Biochemist: We have an antibody Fv against an ArnR1-like winged helix-turn-helix domain-containing protein, with residues numbered sequentially along each chain.

Target: MVLNSSQKLIVYALSEFYNSLNQPLTEKPVHVRTSKITFIELLETAMIISAHKRALYKNIEFLEQQKYITYRNHMIAFTAKGLKELAKINKEIECYHALKQYFQTIEKPKRKLQTVMRE

Starting Fv: VH: QVQLVESGGGVVQPGRSLRLSCAASGFTLSDYVMHWVRQAPGKGLEWVAVMGFDESEKDYVDSVKGRFTISRDNSKNTLYLQMNRLRAEDTAVYYCARLNLFEPLSKERKPYYGKDVWGQGTTVTVSS VL: DIQMTQSPSSLSASVGDRVTITCRASQGISKFLGWYQQKPGKAPKRLIYAASKLASGVPSRFSGSGSGTEFTLTISSVQPEDFVTYYCLQYLTYPLTFGGGTKVEIK

Predicted complex (target, then binder):
């Protein structure tokens, strides 16, 4: 099963939420002691592109049903499957970073700004 | 403008029920996480209940679980608090609130971010 | 549930004084803490969110600091309109919990 872009963003956002509350995920899983309502409110508010709020709920339910995350006793946690998917997402992010850094090390050509009418 | 108006408070005997209403204007209730907050006479603020974006996502302070039910009627843009088996300790001013707990990260969304919005409160008195 | 211990419960100050109010959480809440002001007979109003960020329209004499379990609201130079009650609120997880409140009184 391949996650869509919105689902990947939710998985990644949960990892960053973990980081903001507790220790890094690199050693042991830590419990995120937060409510589903809190996490969804954070996601809806933080995203640049306005997403339909029911779509966020549906994507959270999908991730739970497909066993990427669990929700028990007001706690959201990654499963082993969720952590594997997070590792893939982080690898993709590292690839984008590497590309950006590579082109930042190339000396930019000297150029004058051109005034261009664009529509 | 953006406004919340509570109604439905009153004086009731222990064991009775009341339904509080919170009419919203200037915004769509279902676009926001909504709360009930109460304040007993001479006491501090106590959070009571939340309605998430999805009507199935609700939570309550332990002292009211099983007795109070938060609900929303989108066609009337109105939030409700059904209060059953009322006790003397439920005596308070009840506020409906849009707390807006999280700020948007993007500058594009910040102009649409509203302040916290509170109603004027409605008083519930439970006494014999 | 997360308990919020707010201190002091009341304090006296003169106009121009620096006022400090403290909240302690029973467990770590990162920066998910707000400060609210309430005038008698009125609904509360948010002053600070995310522990240290000033809400829109709030005077710059108000500031917040802290993370984790210890949080402070500071009024750098108290004005006549500031002699009211203040509450902290943790919003990391439900149930949301307020501190017990601090009444700031004129000396």
């Amino acid at each position: 099963m391949v996650l869509n872009s919105s689902q990947k963003l939710i998985v990644y956002a949960l990892s960053e939420f973990y980081n903001s509350l507790n220790q890094p995920l690199t050693e042991k899983p830590v419990h995120v002691r937060t409510s589903k309502i809190t996490f969804i409110e954070l996601l809806e508010t933080a995203m640049i592109i306005s997403a339909h709020k029911r779509a966020l709920y549906k994507n959270i339910e999908f991730l739970e049903q497909q066993k990427y995350i669990t929700y028990r006793n007001h706690m959201i946690a990654f499963t082993a499957k969720g952590l594997k998917e997070l590792a893939k997402i982080n690898k993709e992010i590292e690839c984008y970073h590497a590309l950006k850094q590579y082109f930042q090390t190339i000396e930019k050509p000297k150029r004058k700004l051109q005034t261009v009418m664009r529509e | 403008q953006v406004q919340l108006v509570e109604s439905g408070g009153g004086v009731v005997q222990p064991g009775r029920s009341l339904r509080l209403s919170c009419a919203a204007s200037g915004f769509t209730l279902s676009d926001y996480v909504m709360h009930w907050v109460r304040q007993a006479p001479g006491k501090g603020l106590e959070w009571v209940a939340v309605m998430g974006f999805d009507e199935s996502e609700k939570d309550y302070v332990d002292s009211v679980k099983g007795r109070f039910t938060i609900s929303r009627d989108n066609s009337k843009n109105t939030l409700y608090l059904q209060m059953n088996r009322l006790r003397a300790e439920d005596t308070a001013v009840y506020y409906c609130a849009r707390l807006n707990l999280f700020e948007p990260l993007s500058k594009e969304r910040k102009p649409y971010y509203g302040k916290d919005v509170w109603g004027q409160g409605t008083t519930v008195t439970v006494s014999s | 549930d997360i308990q919020m211990t707010q201190s002091p419960s009341s304090l006296s100050a003169s106009v121009g004084d620096r006022v400090t109010i403290t909240c302690r959480a029973s467990q770590g809440i990162s920066k998910f803490l707000g400060w609210y002001q309430q005038k008698p007979g009125k609904a509360p109003k948010r002053l600070i969110y995310a522990a240290s960020k000033l809400a829109s329209g709030v005077p710059s004499r108000f500031s917040g600091s802290g993370s984790g379990t210890e949080f402070t609201l500071t009024i750098s130079s108290v004005q006549p309109e500031d002699f009211v009650t203040y509450y902290c609120l943790q919003y990391l997880t439900y149930p949301l919990t307020f501190g017990g409140g601090t009444k700031v009184e004129i000396k």

How does the antibody sit?

Structural biologist: All structures and binding effects here are predicted by computation rather than measured. VH Phe53 in CDR-H2 rests against target Ile40, Glu41, Glu44, Lys53 and Tyr57, while VH Phe102 in CDR-H3 covers target Thr38, Glu41, Leu42 and Thr45. VH Asp31 forms a salt bridge with target Lys53. VL Phe32 and VL Leu92 share a hydrophobic patch, target Phe17 and Leu21, and VL Tyr94 lies against target Ser35 and Ile37.

Biochemist: What does VL Phe32→Trp do in CDR-L1?

Structural biologist: Predicted affinity is essentially unchanged, so the starting design remains the current lead. The larger ring keeps target Phe17 but loses Leu21. Elsewhere, VH Glu57 gains a hydrogen bond to target Tyr57, and VH Tyr113 replaces VH Pro104 against target Thr45. These changes may offset one another.

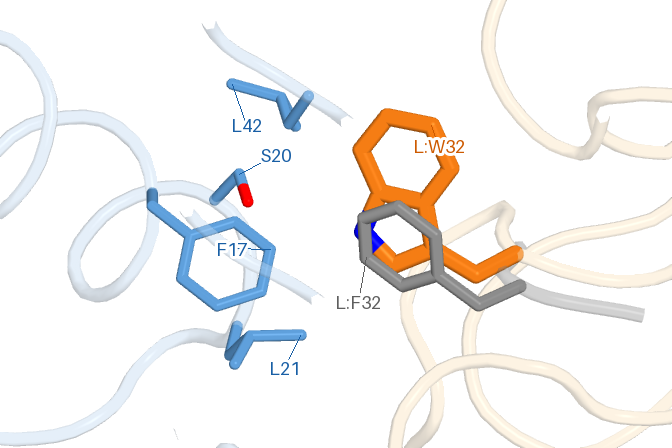
VL Phe32→Trp, with the old side chain gray, the new one orange, and target Phe17, Ser20, Leu21 and Leu42 blue. In every panel, a dashed line is a polar contact in that particular model; the description keeps to bonds found in a majority of the models.

Biochemist: And VH Asp31→Phe + VH Phe102→His + VH Ser106→Phe?

Structural biologist: That mutant is expected to be a far weaker binder. It has no reliable pose, so only the old contacts offer clues. It removes the charge paired with target Lys53 and makes a well-packed ring smaller and more polar, while VH Ser106 had no steady contact. No single substitution can be blamed.

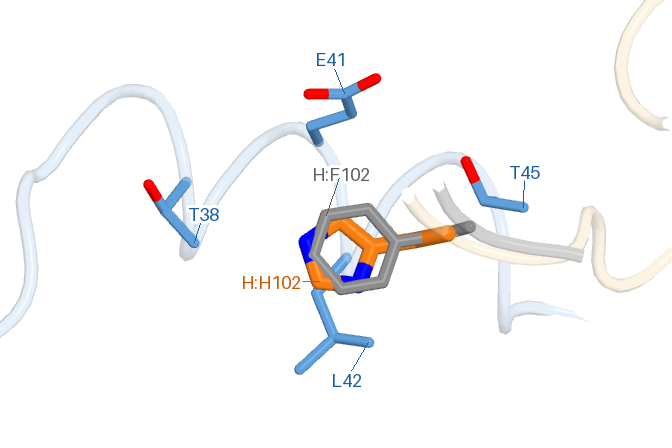
VH Phe102→His, overlaid on the earlier pose beside target Thr38, Glu41, Leu42 and Thr45.

Biochemist: What about VL Leu92→Val in CDR-L3?

Structural biologist: Predicted affinity is higher, and this becomes the current lead. Valine still touches target Phe17 and Leu21, though the backbone hydrogen bonds to target Thr34 and Thr38 disappear, and VL Phe32 loses target Leu21. VL Ser30 now rests against target Ser20, and VL Thr93 hydrogen-bonds to the backbone of target Arg33. The shorter side chain may let neighbouring residues settle more comfortably.

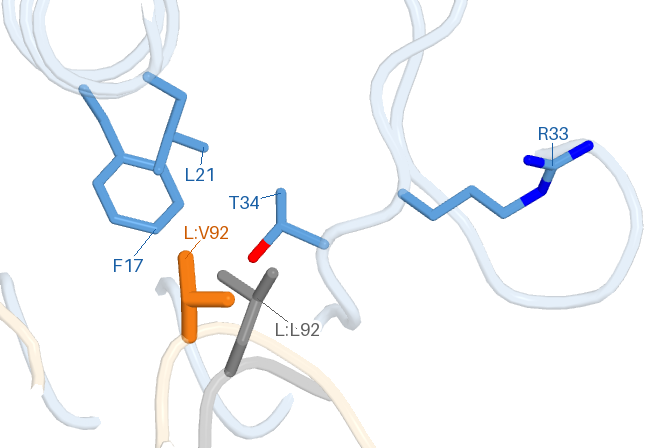
VL Leu92→Val with target Phe17, Leu21, Arg33 and Thr34.

Biochemist: How does VH Asp54→Ser fare?

Structural biologist: The predicted effect is neutral, and aspartate stays. This CDR-H2 residue lies against target Tyr57 and makes a backbone hydrogen bond to it, whereas serine only grazes it. That contact apparently contributes little overall.

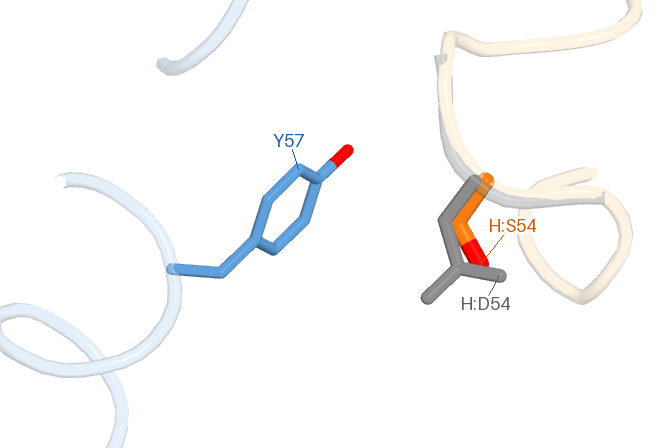
VH Asp54→Ser beside target Tyr57.

Biochemist: What happens with VH Gly52→Ile + VH Leu101→Ile + VL Phe32→Leu?

Structural biologist: Predicted affinity is much lower, and no dependable binding arrangement emerges. In the current lead, VH Gly52 just brushes target Ile37, VH Leu101 hardly reaches target Glu41, and VL Phe32 contacts target Phe17. Crowding at the glycine or loss of the aromatic ring could be responsible, but their effects cannot be separated.

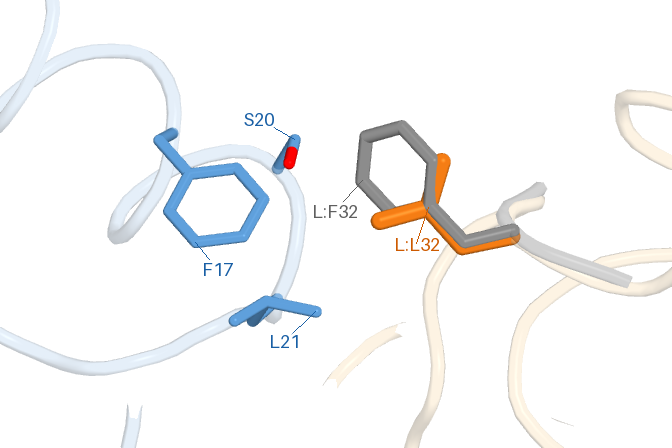
VL Phe32→Leu, overlaid on the earlier pose near target Phe17, Ser20 and Leu21.

Biochemist: And VH Leu101→Arg in CDR-H3?

Structural biologist: This is a better predicted binder and becomes the current lead. Where leucine scarcely met target Glu41, arginine forms a salt bridge with it, and also lies against and hydrogen-bonds to target Thr38. A long, positive side chain seems well matched to this acidic, polar stretch of helix.

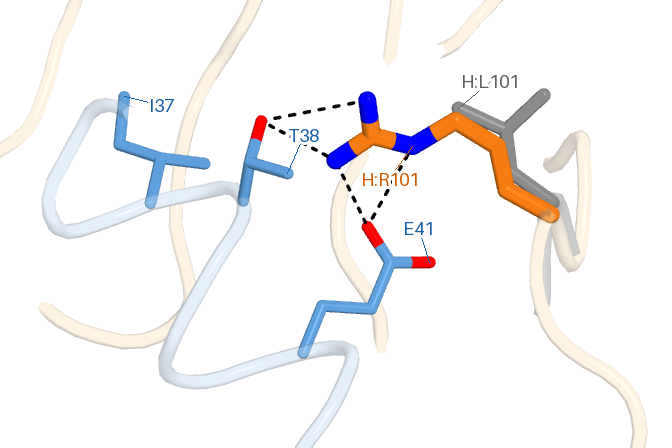
VH Leu101→Arg with target Ile37, Thr38 and Glu41.

Biochemist: What does VL Phe32→Ser do?

Structural biologist: The predicted effect is negative, so phenylalanine stays. In the current lead its ring covers target Phe17 and Leu21, while serine makes no lasting contact. Uncovering that hydrophobic patch probably outweighs the contacts that VH gains with target Glu41, Glu44 and Tyr57.

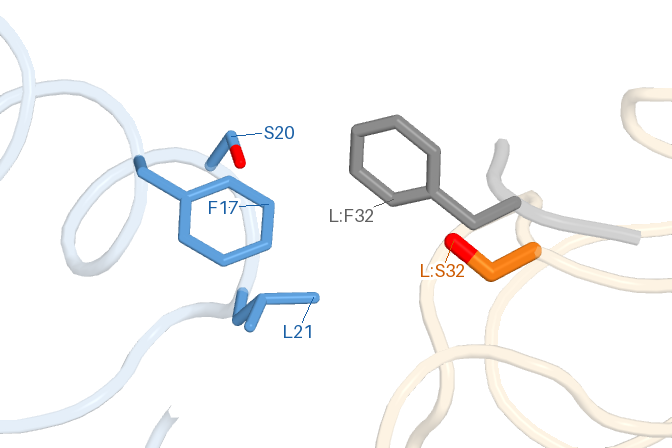
VL Phe32→Ser with target Phe17, Ser20 and Leu21.

Biochemist: How about VL Ser30→Tyr + VL Phe32→Arg + VL Tyr94→Leu?

Structural biologist: It is a far poorer predicted binder, and its placement is uncertain. The original residues touch target Ser20, the Phe17 and Leu21 patch, and Ile37, respectively. Putting a charge against the hydrophobic patch is a plausible cost, though either accompanying substitution could also matter.

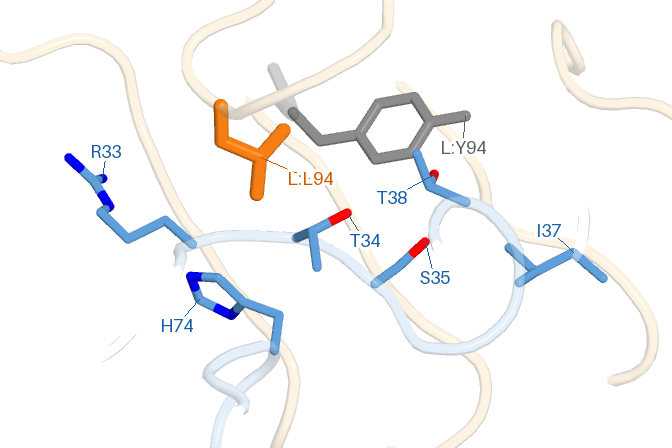
VL Tyr94→Leu with target Arg33, Thr34, Ser35, Ile37, Thr38 and His74.

Biochemist: And VL Tyr94→Lys alone?

Structural biologist: Predicted affinity is far lower, so the current lead stands. Tyrosine leans on target Ile37, but the lysine mutant has no trustworthy pose to inspect. Besides removing the ring, it may bring a positive charge too near VH Arg101, which binds the same region.

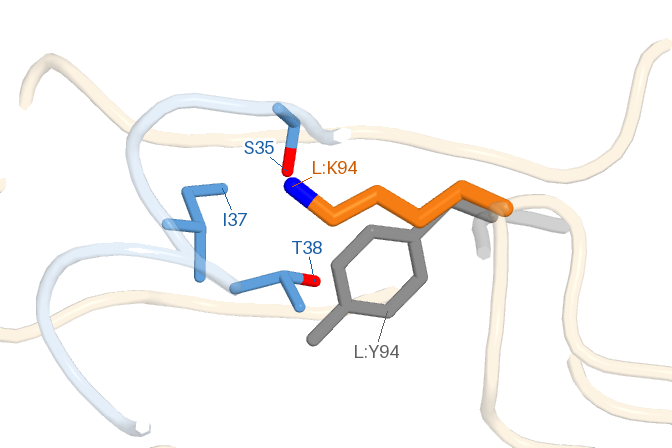
VL Tyr94→Lys, overlaid on the earlier pose beside target Ser35, Ile37 and Thr38.

Biochemist: What comes of VH Phe53→Tyr?

Structural biologist: It is expected to bind about equally well and is not carried forward. The ring keeps target Ile40, Glu41 and Lys53, loses Tyr57, and gains packing and a hydrogen bond with Glu44. Elsewhere, VH Arg101 adds packing against target Glu41, while VH Glu57 loses target Lys36. The hydroxyl appears tolerated without net benefit.

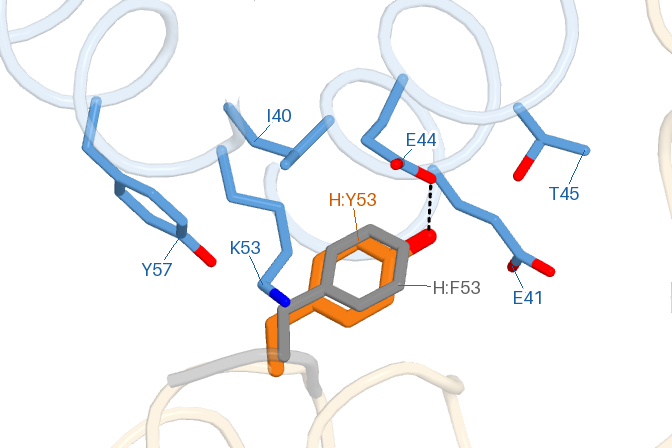
VH Phe53→Tyr among target Ile40, Glu41, Glu44, Thr45, Lys53 and Tyr57.

Biochemist: And VH Gly52→Ser + VH Lys107→Thr + VL Val92→Leu?

Structural biologist: This mutant is expected to be a weaker binder and is set aside. VH Ser52 packs against target Ile37, but VH Val33 loses that contact, and VH Glu57 loses target Tyr57. The restored VL leucine keeps target Leu21 and trades Phe17 for Val32. Neither residue at VH 107 engages the target steadily. Although VL Tyr94 gains a hydrogen bond to target Glu41, the result fits the earlier preference for valine, without isolating it.

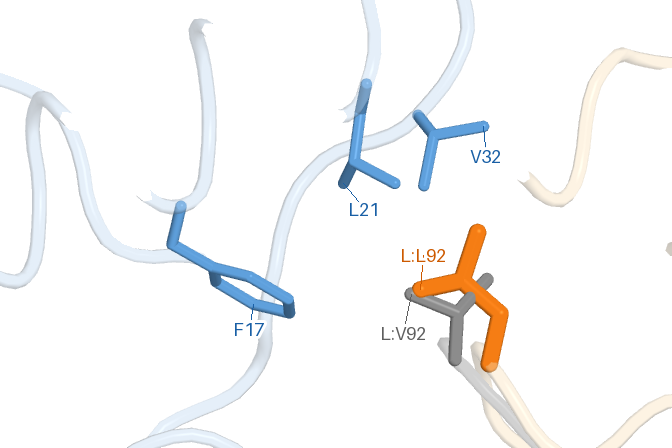
VL Val92→Leu with target Phe17, Leu21 and Val32.

Biochemist: What about VH Phe53→Asn?

Structural biologist: The predicted effect is strongly negative, with no well-defined pose. A small amide probably cannot replace a ring spanning target Ile40, Glu41, Lys53 and Tyr57. Given that tyrosine is tolerated, broad aromatic packing appears to matter here, including against the carbon stems of charged residues.

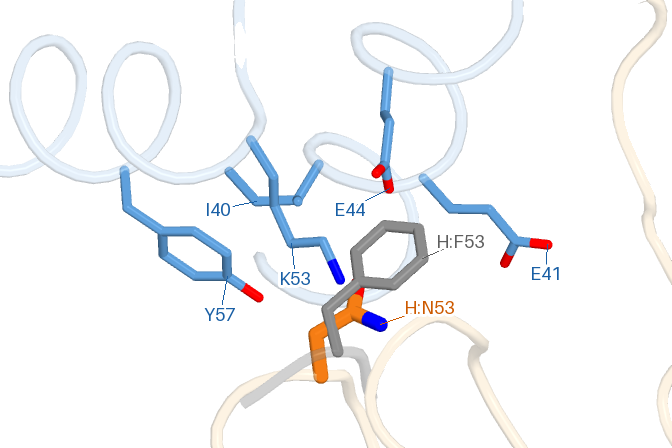
VH Phe53→Asn among target Ile40, Glu41, Glu44, Lys53 and Tyr57.

Biochemist: How does VH Asp59→Leu fare in CDR-H2?

Structural biologist: It is expected to be a stronger binder and takes over as the current lead. Aspartate has no stable target contact, whereas leucine reaches target Ile37, plausibly burying more of that hydrophobic side chain. VH Phe53 and VH Arg101 add packing against target Glu44 and Glu41, respectively, though VH Glu57 loses target Lys36.

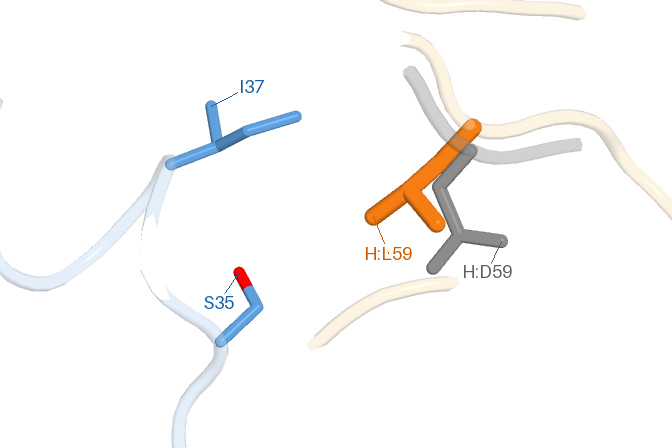
VH Asp59→Leu beside target Ser35 and Ile37.

Biochemist: And VH Leu105→Ile + VH Lys107→Ser + VL Tyr94→Glu?

Structural biologist: The predicted effect is positive, and all three are kept. VH Ile105 preserves leucine's backbone hydrogen bond with target Ala46 and its packing against Ala46 and Ile48, while VH 107 still has no steady contact. VL Glu94 exchanges packing against target Ile37 for hydrogen bonds to target Ser35 and Thr38. VH Glu57 also gains a salt bridge with target Lys36, and VH Leu59 reaches target His74. Glutamate accepts hydrogen bonds well, which may explain the contrast with lysine, but the credit belongs to the combination.

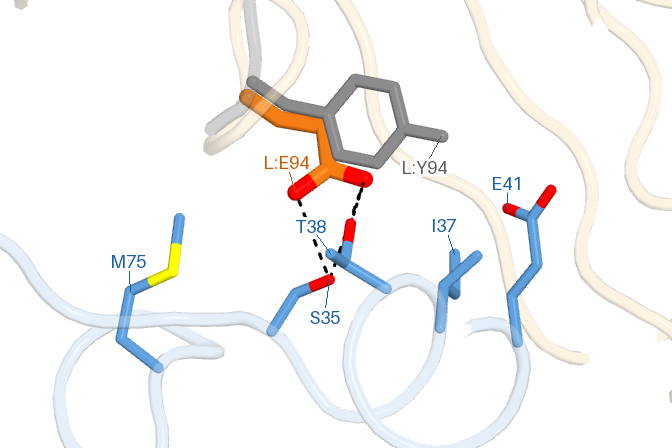
VL Tyr94→Glu with target Ser35, Ile37, Thr38, Glu41 and Met75.

Biochemist: Which design comes out best overall?

Structural biologist: That last mutant, a far better predicted binder than the start. It carries VH Asp59→Leu + VH Leu101→Arg + VH Leu105→Ile + VH Lys107→Ser + VL Leu92→Val + VL Tyr94→Glu, and its interface is modelled with confidence.

Final Fv: VH: QVQLVESGGGVVQPGRSLRLSCAASGFTLSDYVMHWVRQAPGKGLEWVAVMGFDESEKLYVDSVKGRFTISRDNSKNTLYLQMNRLRAEDTAVYYCARLNRFEPISSERKPYYGKDVWGQGTTVTVSS VL: DIQMTQSPSSLSASVGDRVTITCRASQGISKFLGWYQQKPGKAPKRLIYAASKLASGVPSRFSGSGSGTEFTLTISSVQPEDFVTYYCLQYVTEPLTFGGGTKVEIK

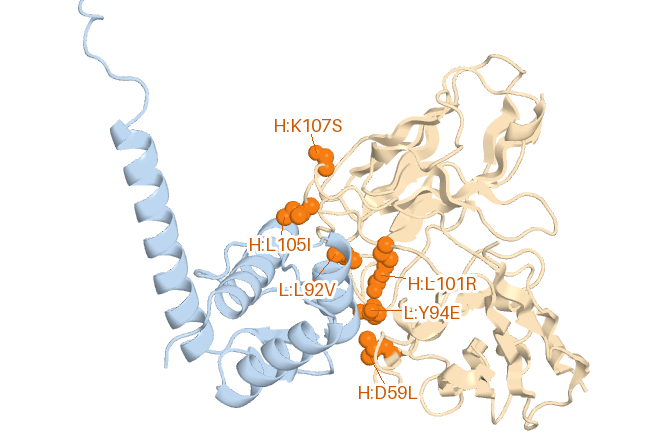
The final complex, with the target pale blue, the binder pale orange, and side chains that differ from the start as orange spheres.

Biochemist: So what does this target want from a binder?

Structural biologist: The predictions favor hydrophobic cover on both sides of a polar centre. Target Phe17 and Leu21 suit an aromatic ring at VL 32 and a compact valine at VL 92. Target Ile37 suits leucine at VH 59, and the surface around target Ile40 suits phenylalanine or tyrosine at VH 53. Target Thr38 and Glu41 favor arginine at VH 101, while glutamate at VL 94 fits target Ser35 and Thr38, though it is seen only in combination. VH Asp31, VH Phe102 and the backbone of VH 105 also hold the modelled interface, with their individual importance unresolved. The predictions argue against small polar residues at VH 53 or VL 32, and against lysine at VL 94.